A helical surface that mixes charged side chains with exposed hydrocarbon poses a double problem: a binder must cover the nonpolar patches without burying a charge that has no partner. The site considered here was such a surface, on the bacterial large ribosomal subunit protein uL29, and the binder was a nanobody of 126 residues. All structures were modeled, and the effects on binding are estimates that have not been tested by experiment.

Target sequence: MKLTAKELREFTDKELEQKLYELKEELFNLNFRKVTSHLEDTSVIKKTKKNIARVLTVMRERELEEVNSEKE

Starting nanobody: QVQLVESGGGLVQAGDSLRLSCAASGRIFRIVATGWFRQALGKEREFVAVILEISGKTYYTDSVKGRFTISRDNAKNTVYLQMNSLKPEDTAVYYCARLSLDSRPKDTPVGSFDYWGQGTQVTVSS

Predicted starting complex, target first:
């Protein structure tokens, strides 16, 4: 499943954190299935890694916004 | 700063058991997984066992399935690896590692873990 940055920016901080846990646990499961030859289509691993990166990007954007809003 | 400290290694004979412990020097938040990896002399570090923080699901490499058990004690912030029916092929330095929520994905499972201990030697004589 592809997650867009637009959709993720509508998540609360808690929802982003929960999504990130879910994606990272799923990535570990997919890697395990690959090693045991129970995963025929490995493109889902790449998609999951990209979704993780997108969530991290949105979380970082919010950290930068918090720093800027605390000035002045 | 959080440090991971492994203990429980040593020299044993084939068929013996050992229990490895991994403790953190402080409370660690936002951890997705804790795992055990091992590196034999002249070999690359390999996955042994992992326990996932939220689901509690466990994973093992095939060569240790049925012999090794990973568990955790959240009150003590400690993860264990019970190693039964040890074989000379299990000889290695064993590392505890943790996967943080903030780490970016890497190309290898080993590279995804971002907190590592110093390692504890396990030697199994025939």
């Amino acid at each position: 499943m592809k997650l867009t940055a637009k959709e993720l920016r509508e998540f609360t901080d808690k929802e982003l954190e929960q999504k990130l846990y879910e994606l990272k646990e799923e990535l570990f499961n997919l890697n395990f299935r690959k090693v045991t030859s129970h995963l025929e289509d490995t493109s889902v691993i790449k998609k999951t890694k990209k979704n993780i990166a997108r969530v991290l990007t949105v979380m970082r954007e919010r950290e930068l916004e918090e720093v800027n809003s605390e000035k002045e | 700063q959080v440090q991971l400290v492994e203990s429980g290694g040593g020299l044993v004979q084939a068929g013996d058991s050992l229990r490895l412990s991994c403790a953190a020097s402080g409370r660690i938040f936002r951890i997705v997984a804790t795992g055990w990896f091992r590196q034999a002399l002249g070999k690359e570090r390999e996955f042994v066992a992992v326990i996932l923080e939220i689901s509690g699901k466990t994973y093992y490499t095939d060569s240790v399935k049925g012999r090794f058990t990973i568990s955790r004690d959240n009150a003590k912030n400690t993860v264990y690896l019970q190693m039964n029916s040890l074989k000379p092929e299990d000889t290695a330095v064993y590392y505890c590692a943790r996967l943080s929520l903030d780490s970016r994905p890497k190309d290898t499972p080993v590279g995804s873990f971002d907190y590592w201990g110093q390692g504890t030697q396990v030697t199994v004589s025939s």

Numbering runs sequentially along each chain and follows no antibody scheme. In the starting model, the nanobody's CDR1 loop lay by target Glu17 and Tyr21, and CDR2 faced Glu25, Phe28 and Phe32. CDR3 ran past target Lys24 toward Lys49 and Ile52 on another helical stretch. Each candidate was made from the running best and compared with it, and all replacements were in the binder.

## Candidate 1: L101K

Leu101, in CDR3, rested against target Glu17, Leu20 and Tyr21, and its backbone formed a hydrogen bond with Lys24. The L101K variant was predicted to perform worse than the running best and was discarded. It could not be placed reliably on the target, so its contacts were unknown. Although lysine might have paired with Glu17, it probably put a charge where Leu20 and Tyr21 favored hydrocarbon.

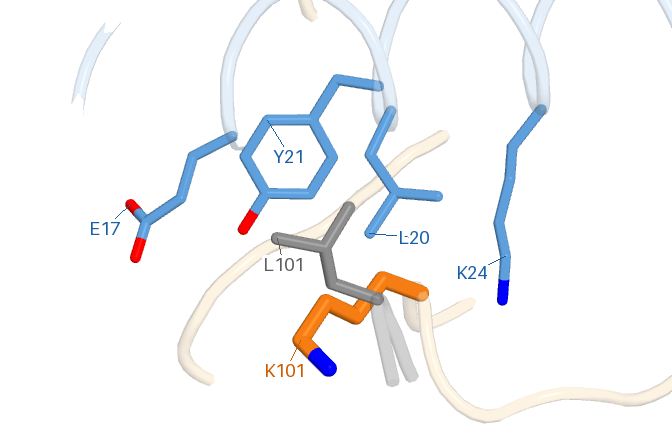
L101K is shown near target Glu17, Leu20, Tyr21 and Lys24, with the old side chain gray, the new one orange and target residues blue, as in all close-ups. Throughout, dashed lines are the polar contacts of just the one model drawn; the text goes by what most predictions agree on, which may be fewer bonds.

## Candidate 2: I31K

Ile31, in CDR1, only grazed target Tyr21. In the prediction, I31K amounted to a neutral change, and it was not adopted. Lysine brushed Tyr21 just as lightly, which suggested that its charge could remain in solvent at the rim of the interface.

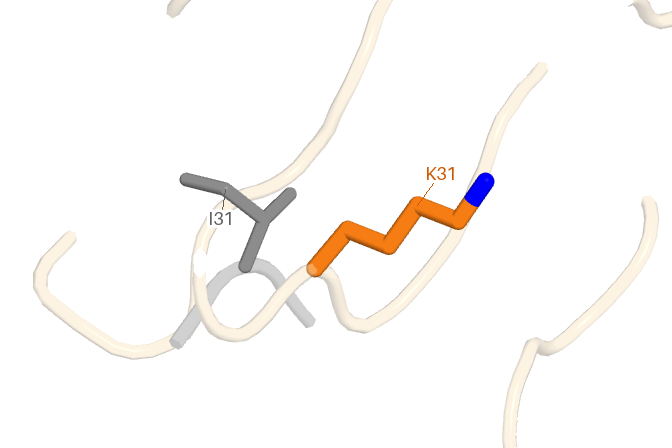
I31K is shown with no target residue close enough to be drawn.

## Candidate 3: S103V and F113L

Both replacements fell in CDR3, where Ser103 bonded to target Lys24 through its backbone and hydroxyl, and Phe113 lay against target Phe28. Relative to the running best, the pair lowered the predicted affinity and was set aside. No dependable binding arrangement emerged. Losing either the hydroxyl or the aromatic ring could have been responsible, and the two effects could not be separated.

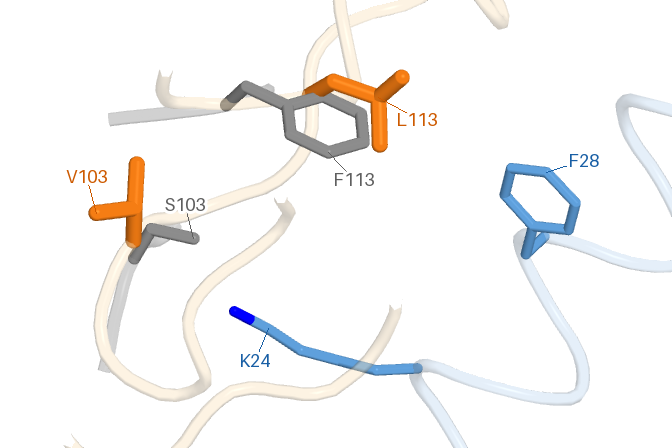
S103V and F113L are shown with target Lys24 and Phe28.

## Candidate 4: V50T and S55T

In CDR2, Val50 touched target Phe28, while Ser55 made backbone and side-chain hydrogen bonds to target Glu25. The double variant kept its predicted affinity, and the running best stood. Thr50 still met Phe28, Thr55 retained the side-chain bond but not the backbone one, and binder Val32 gained contact with Glu25. Threonine resembles valine in shape and serine in carrying a hydroxyl, which probably made both replacements tolerable.

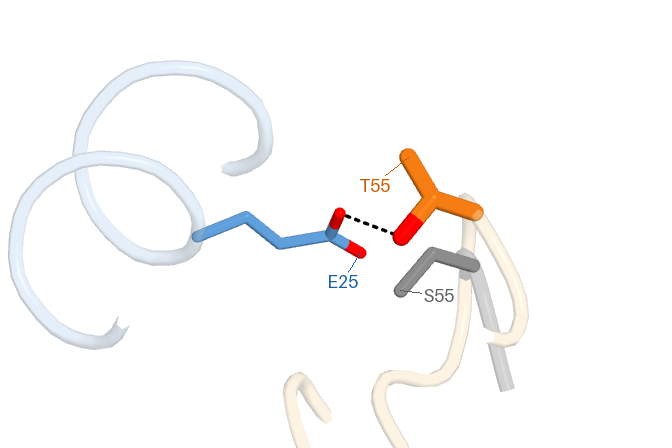
S55T is shown with target Glu25.

## Candidate 5: S55G

S55G removed the CDR2 side chain that, along with its backbone, had bonded to target Glu25. With this replacement, binding was expected to weaken, so serine stayed. The model settled on no trustworthy placement. Since threonine had been tolerated, the likely cause was the missing hydroxyl, perhaps compounded by glycine's flexibility.

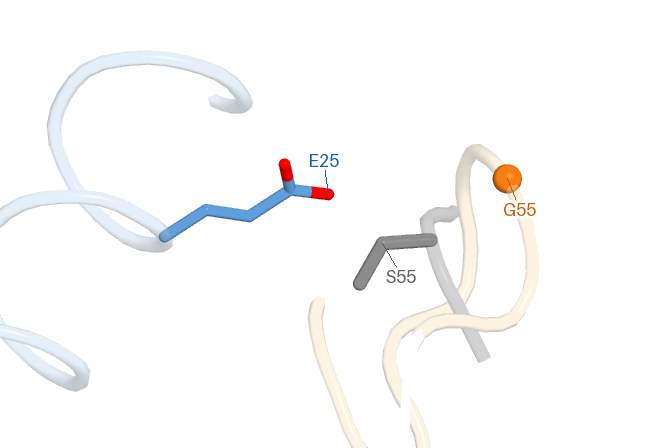
S55G is shown with target Glu25.

## Candidate 6: V110L

Val110, in CDR3, had no consistent contact with the target. The V110L variant was predicted to outperform the running best and took its place. Leucine reached target Phe28, Phe32 and Val35. Its extra carbon apparently bridged a gap to this nonpolar patch, where shielding hydrocarbon from water should be favorable.

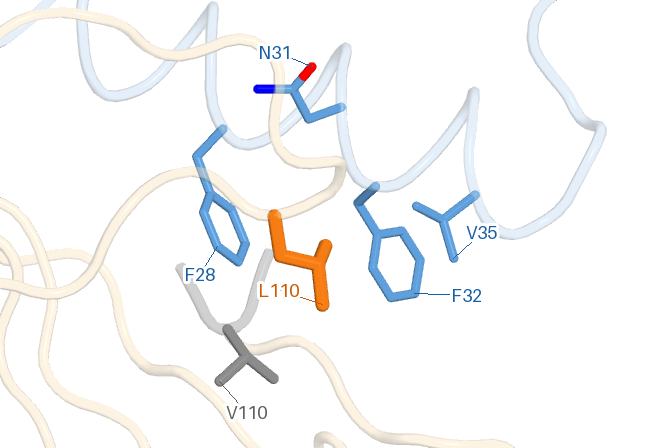
V110L is shown with target Phe28, Asn31, Phe32 and Val35, the old binder being laid onto the new pose.

## Candidate 7: P109I

In the design now carrying Leu110, the neighboring Pro109 touched only target Val35. The computed result for P109I was an improvement, and it was carried forward. Isoleucine spread across target Phe28, Asn31, Phe32 and Val35. The backbones of binder Lys106 and Asp107 also gained hydrogen bonds to target Asn31 and Lys34, respectively. Removing the proline ring may have let the loop settle along the helix while isoleucine covered more of the patch.

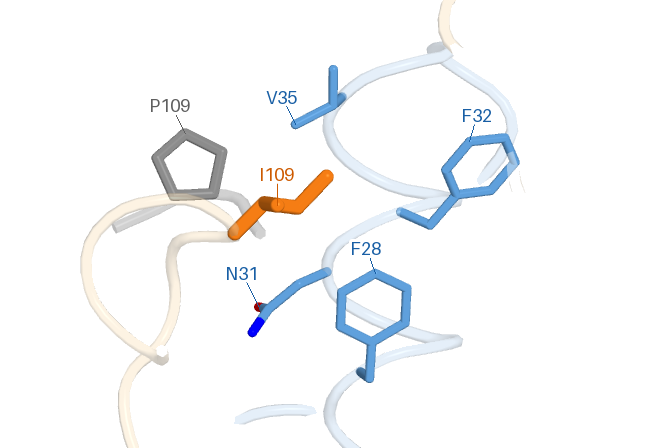
P109I is shown with target Phe28, Asn31, Phe32 and Val35.

## Candidate 8: S55G and P105G

Ser55, in CDR2, bonded to target Glu25, and Pro105, in CDR3, sat against target Lys49 and Ile52. Replacing both with glycine lowered the predicted affinity sharply, and the candidate was rejected. Gly55 had no persistent contact and Gly105 merely skimmed target Leu27 and Lys49, although binder Asp107 gained a salt bridge to Lys49. S55G alone had been unfavorable in an earlier background, so the share due to P105G was uncertain. Both loops probably lost grip and rigidity.

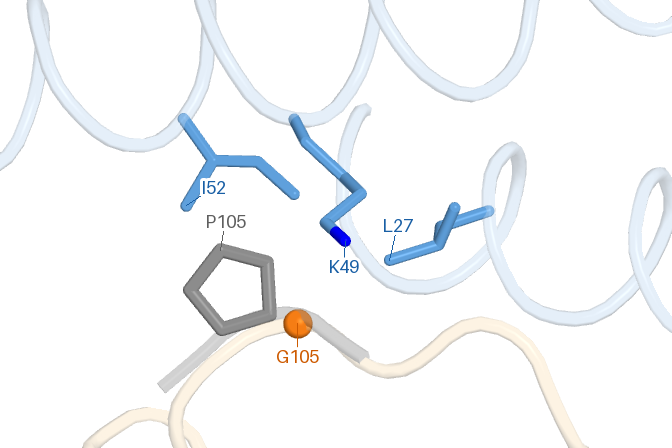
P105G is shown with target Leu27, Lys49 and Ile52.

## Candidate 9: S100H

Ser100, in CDR3, engaged target Lys24 through its backbone. The S100H variant held its modeled affinity without adding to it and was not retained. Histidine preserved the same hydrogen bond and made no new contact, as would be expected where the main chain does the work.

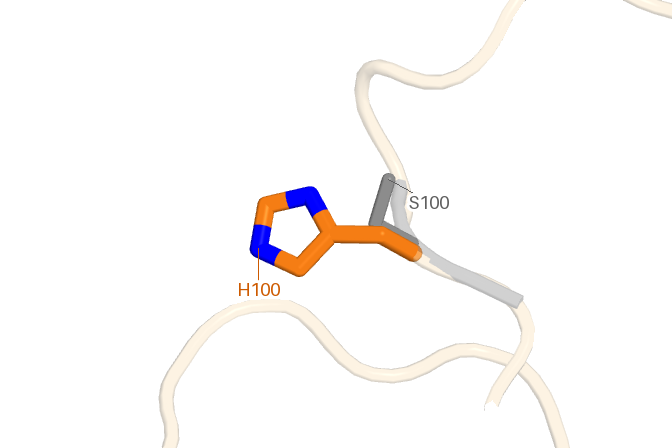
S100H is shown with no target residue near enough to be drawn.

## Candidate 10: R30N

Arg30, in CDR1, lay against target Glu17 and formed a salt bridge with it. When R30N was applied, binding was expected to persist essentially unchanged, and arginine was kept. Asparagine gave up the salt bridge and made only glancing contact with Glu17 and Tyr21. The ion pair probably contributed little, since water competes well for charges at the edge of an interface.

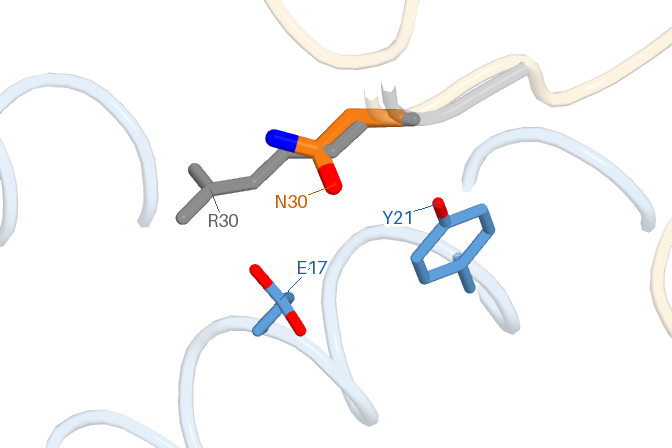
R30N is shown with target Glu17 and Tyr21.

## Candidate 11: D107E

Asp107, in CDR3, made a backbone hydrogen bond to target Lys34. The D107E variant performed on par with the running best in the prediction and was not taken up. The longer glutamate kept that bond, reached target Ile45 and Lys49, and formed a salt bridge with Lys49. The cost of desolvating and ordering flexible charged side chains may have canceled the benefit.

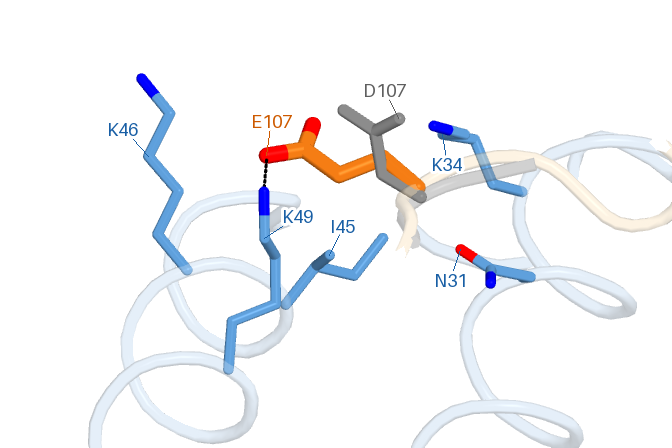
D107E is shown with target Asn31, Lys34, Ile45, Lys46 and Lys49.

## Candidate 12: P105L

Pro105 nestled against target Lys49 and Ile52. P105L proved a predicted setback, and proline remained. Leucine touched Leu27 and Lys49 but left Ile52. Hydrogen bonds from binder Ser100 and the Ser103 side chain to target Lys24 disappeared, as did that from Asp107 to Lys34, while binder Glu53 gained a backbone bond to Glu25. Losses on both sides of position 105 suggested that proline had been holding CDR3 in shape.

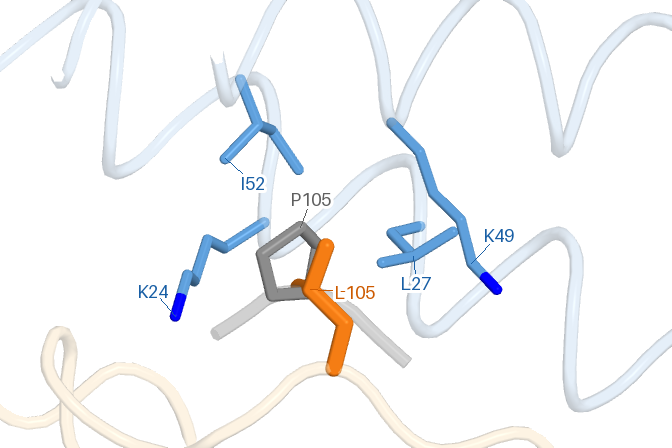
P105L is shown with target Lys24, Leu27, Lys49 and Ile52.

## Candidate 13: I109L

Ile109 covered target Phe28, Asn31, Phe32 and Val35. Its replacement by the isomeric leucine reduced the predicted affinity relative to the running best, which was retained. Leucine met the same residues, so the contacts did not explain the result. Isoleucine branches closer to the backbone and may have fitted the patch or steadied the loop better.

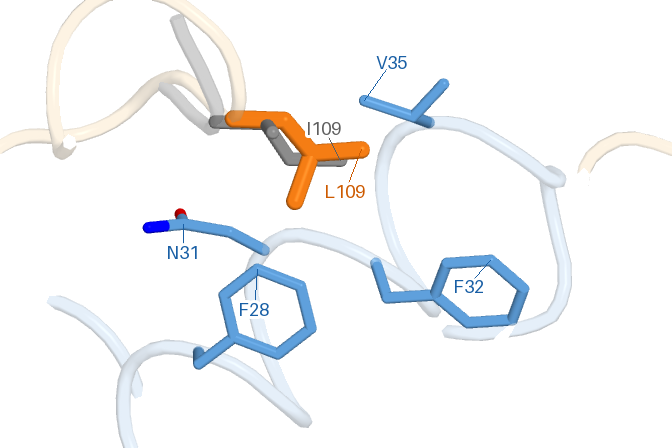
I109L is shown with target Phe28, Asn31, Phe32 and Val35.

## Candidate 14: Y59I

Tyr59, in CDR2, lay on target Phe28, Asn29 and Phe32 and hydrogen-bonded to Asn29. The Y59I variant lost predicted affinity and was dropped. Isoleucine still touched both phenylalanines but no longer reached Asn29. Binder Ile54 also left Glu25, while framework Phe47 gained contact with Phe28. Tyrosine probably suited this spot by offering a ring to the aromatic residues and a hydroxyl to the amide between them.

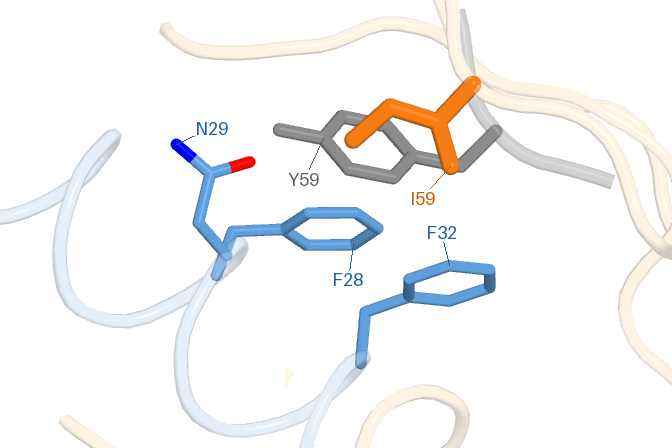
Y59I is shown with target Phe28, Asn29 and Phe32.

## Candidate 15: I109Y

I109Y placed an aromatic ring where isoleucine had met target Phe28, Asn31, Phe32 and Val35. Binding was expected to weaken greatly, and isoleucine stayed. Tyrosine kept only Phe28 and Asn31. Binder Lys106 lost its backbone bond to Asn31, and binder Val32 and Ile54 lost contact with Glu25; a new salt bridge from Asp107 to target Lys49 did not compensate. The ring was probably too bulky for a position that had already distinguished between isomers.

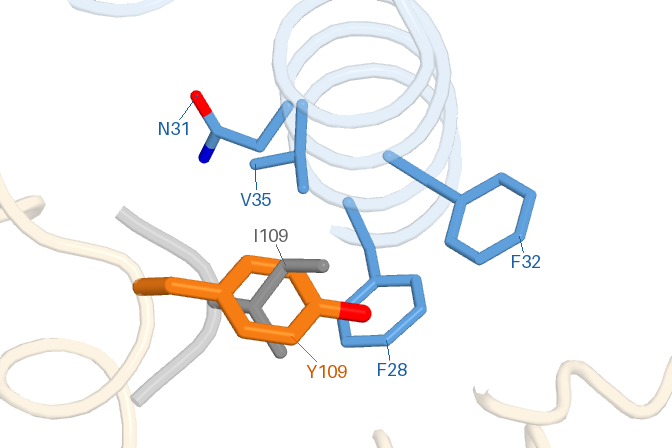
I109Y is shown with target Phe28, Asn31, Phe32 and Val35.

## Candidate 16: I31L

Ile31 lay at the fringe of the site, in faint contact with target Tyr21. The I31L variant was computed to perform worse than the running best and was not kept. Leucine touched Tyr21 equally faintly, and the adjacent binder Val32 lost contact with target Glu25. Given that lysine had been tolerated here, the contacts offered no clear explanation.

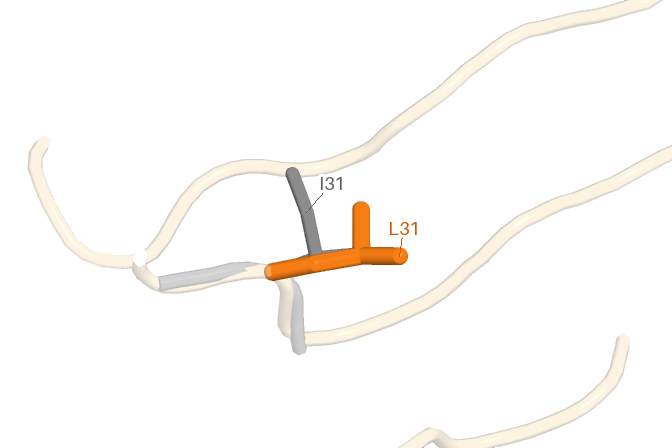
I31L is shown with no target residue within drawing range.

## Candidate 17: L52F and L99E

Leu52, in CDR2, pressed on target Glu25 and Phe28, whereas Leu99, in CDR3, scarcely reached target Lys24. Together, L52F and L99E gave a predicted improvement and became the running best. Phe52 kept the same partners, Glu99 formed a salt bridge with Lys24, and framework Phe47 came against Phe28. Binder Val32 and Ile54 lost their contacts with Glu25, including the Ile54 backbone bond. Aromatic packing and charge pairing were both plausible sources of the gain, but neither replacement was tested alone.

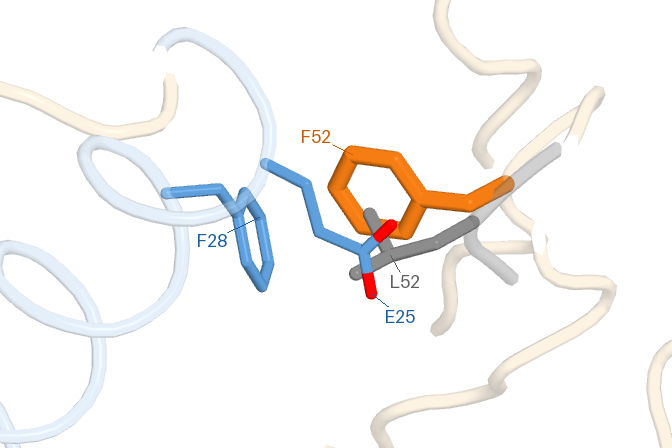
L52F is shown with target Glu25 and Phe28.

## Candidate 18: P105V

In the updated design, Pro105 still rested on target Lys49 and Ile52. P105V lowered the predicted affinity and was not adopted. Valine kept both contacts and added Leu27, yet the backbone bonds from binder Lys106 to target Asn31 and from Asp107 to Lys34 were lost. As with leucine, nonpolar contact apparently could not substitute for proline's constraint on the loop.

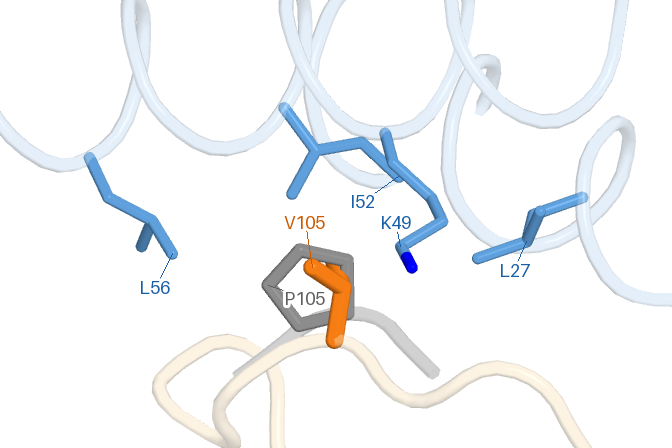
P105V is shown with target Leu27, Lys49, Ile52 and Leu56.

## The resulting design

The best design overall was candidate 17, which carried L52F, L99E, P109I and V110L. It was predicted to bind far better than the starting nanobody, although its interface was modeled with only moderate confidence. Leu110, despite its earlier benefit, was no longer among the main contacts, and Ile109 occupied much of the same patch.

Final nanobody: QVQLVESGGGLVQAGDSLRLSCAASGRIFRIVATGWFRQALGKEREFVAVIFEISGKTYYTDSVKGRFTISRDNAKNTVYLQMNSLKPEDTAVYYCARESLDSRPKDTILGSFDYWGQGTQVTVSS

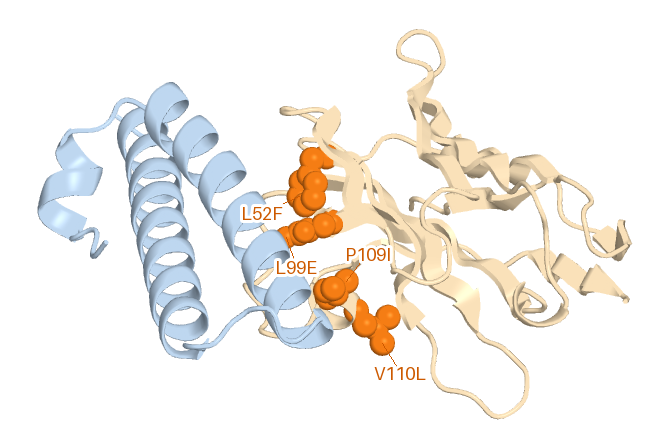
The whole final complex is shown with the target pale blue, the binder pale orange and the side chains that differ from the start as orange spheres.

## What the target favored

The predictions favored close nonpolar coverage of target Phe28 and Phe32. Binder Phe47, Val50, Phe52, Tyr59 and Ile109 supplied it, with Tyr59 also bonding to Asn29. Shape mattered: isoleucine at 109 was preferred to proline, leucine and especially tyrosine, and leucine at 110 to valine. At the other end of the site, target Leu20 and Tyr21 were better served by leucine at 101 than by lysine.

Among polar contacts, the models favored a small hydroxyl-bearing residue at 55 for target Glu25. Target Lys24 was held by the backbones of binder residues 100, 101 and 103, the Ser103 hydroxyl and Glu99, although the separate value of those side chains remained unresolved. Proline was preferred at 105, probably because it kept CDR3 aligned for backbone bonds to the target.

The predictions argued against glycine at 55, replacing Pro105, giving up the tyrosine at 59, and placing a positive charge at 101 or a large ring at 109. Salt bridges to target Glu17 and Lys49 made little computed difference, so additional contacts alone were a poor guide to a better design.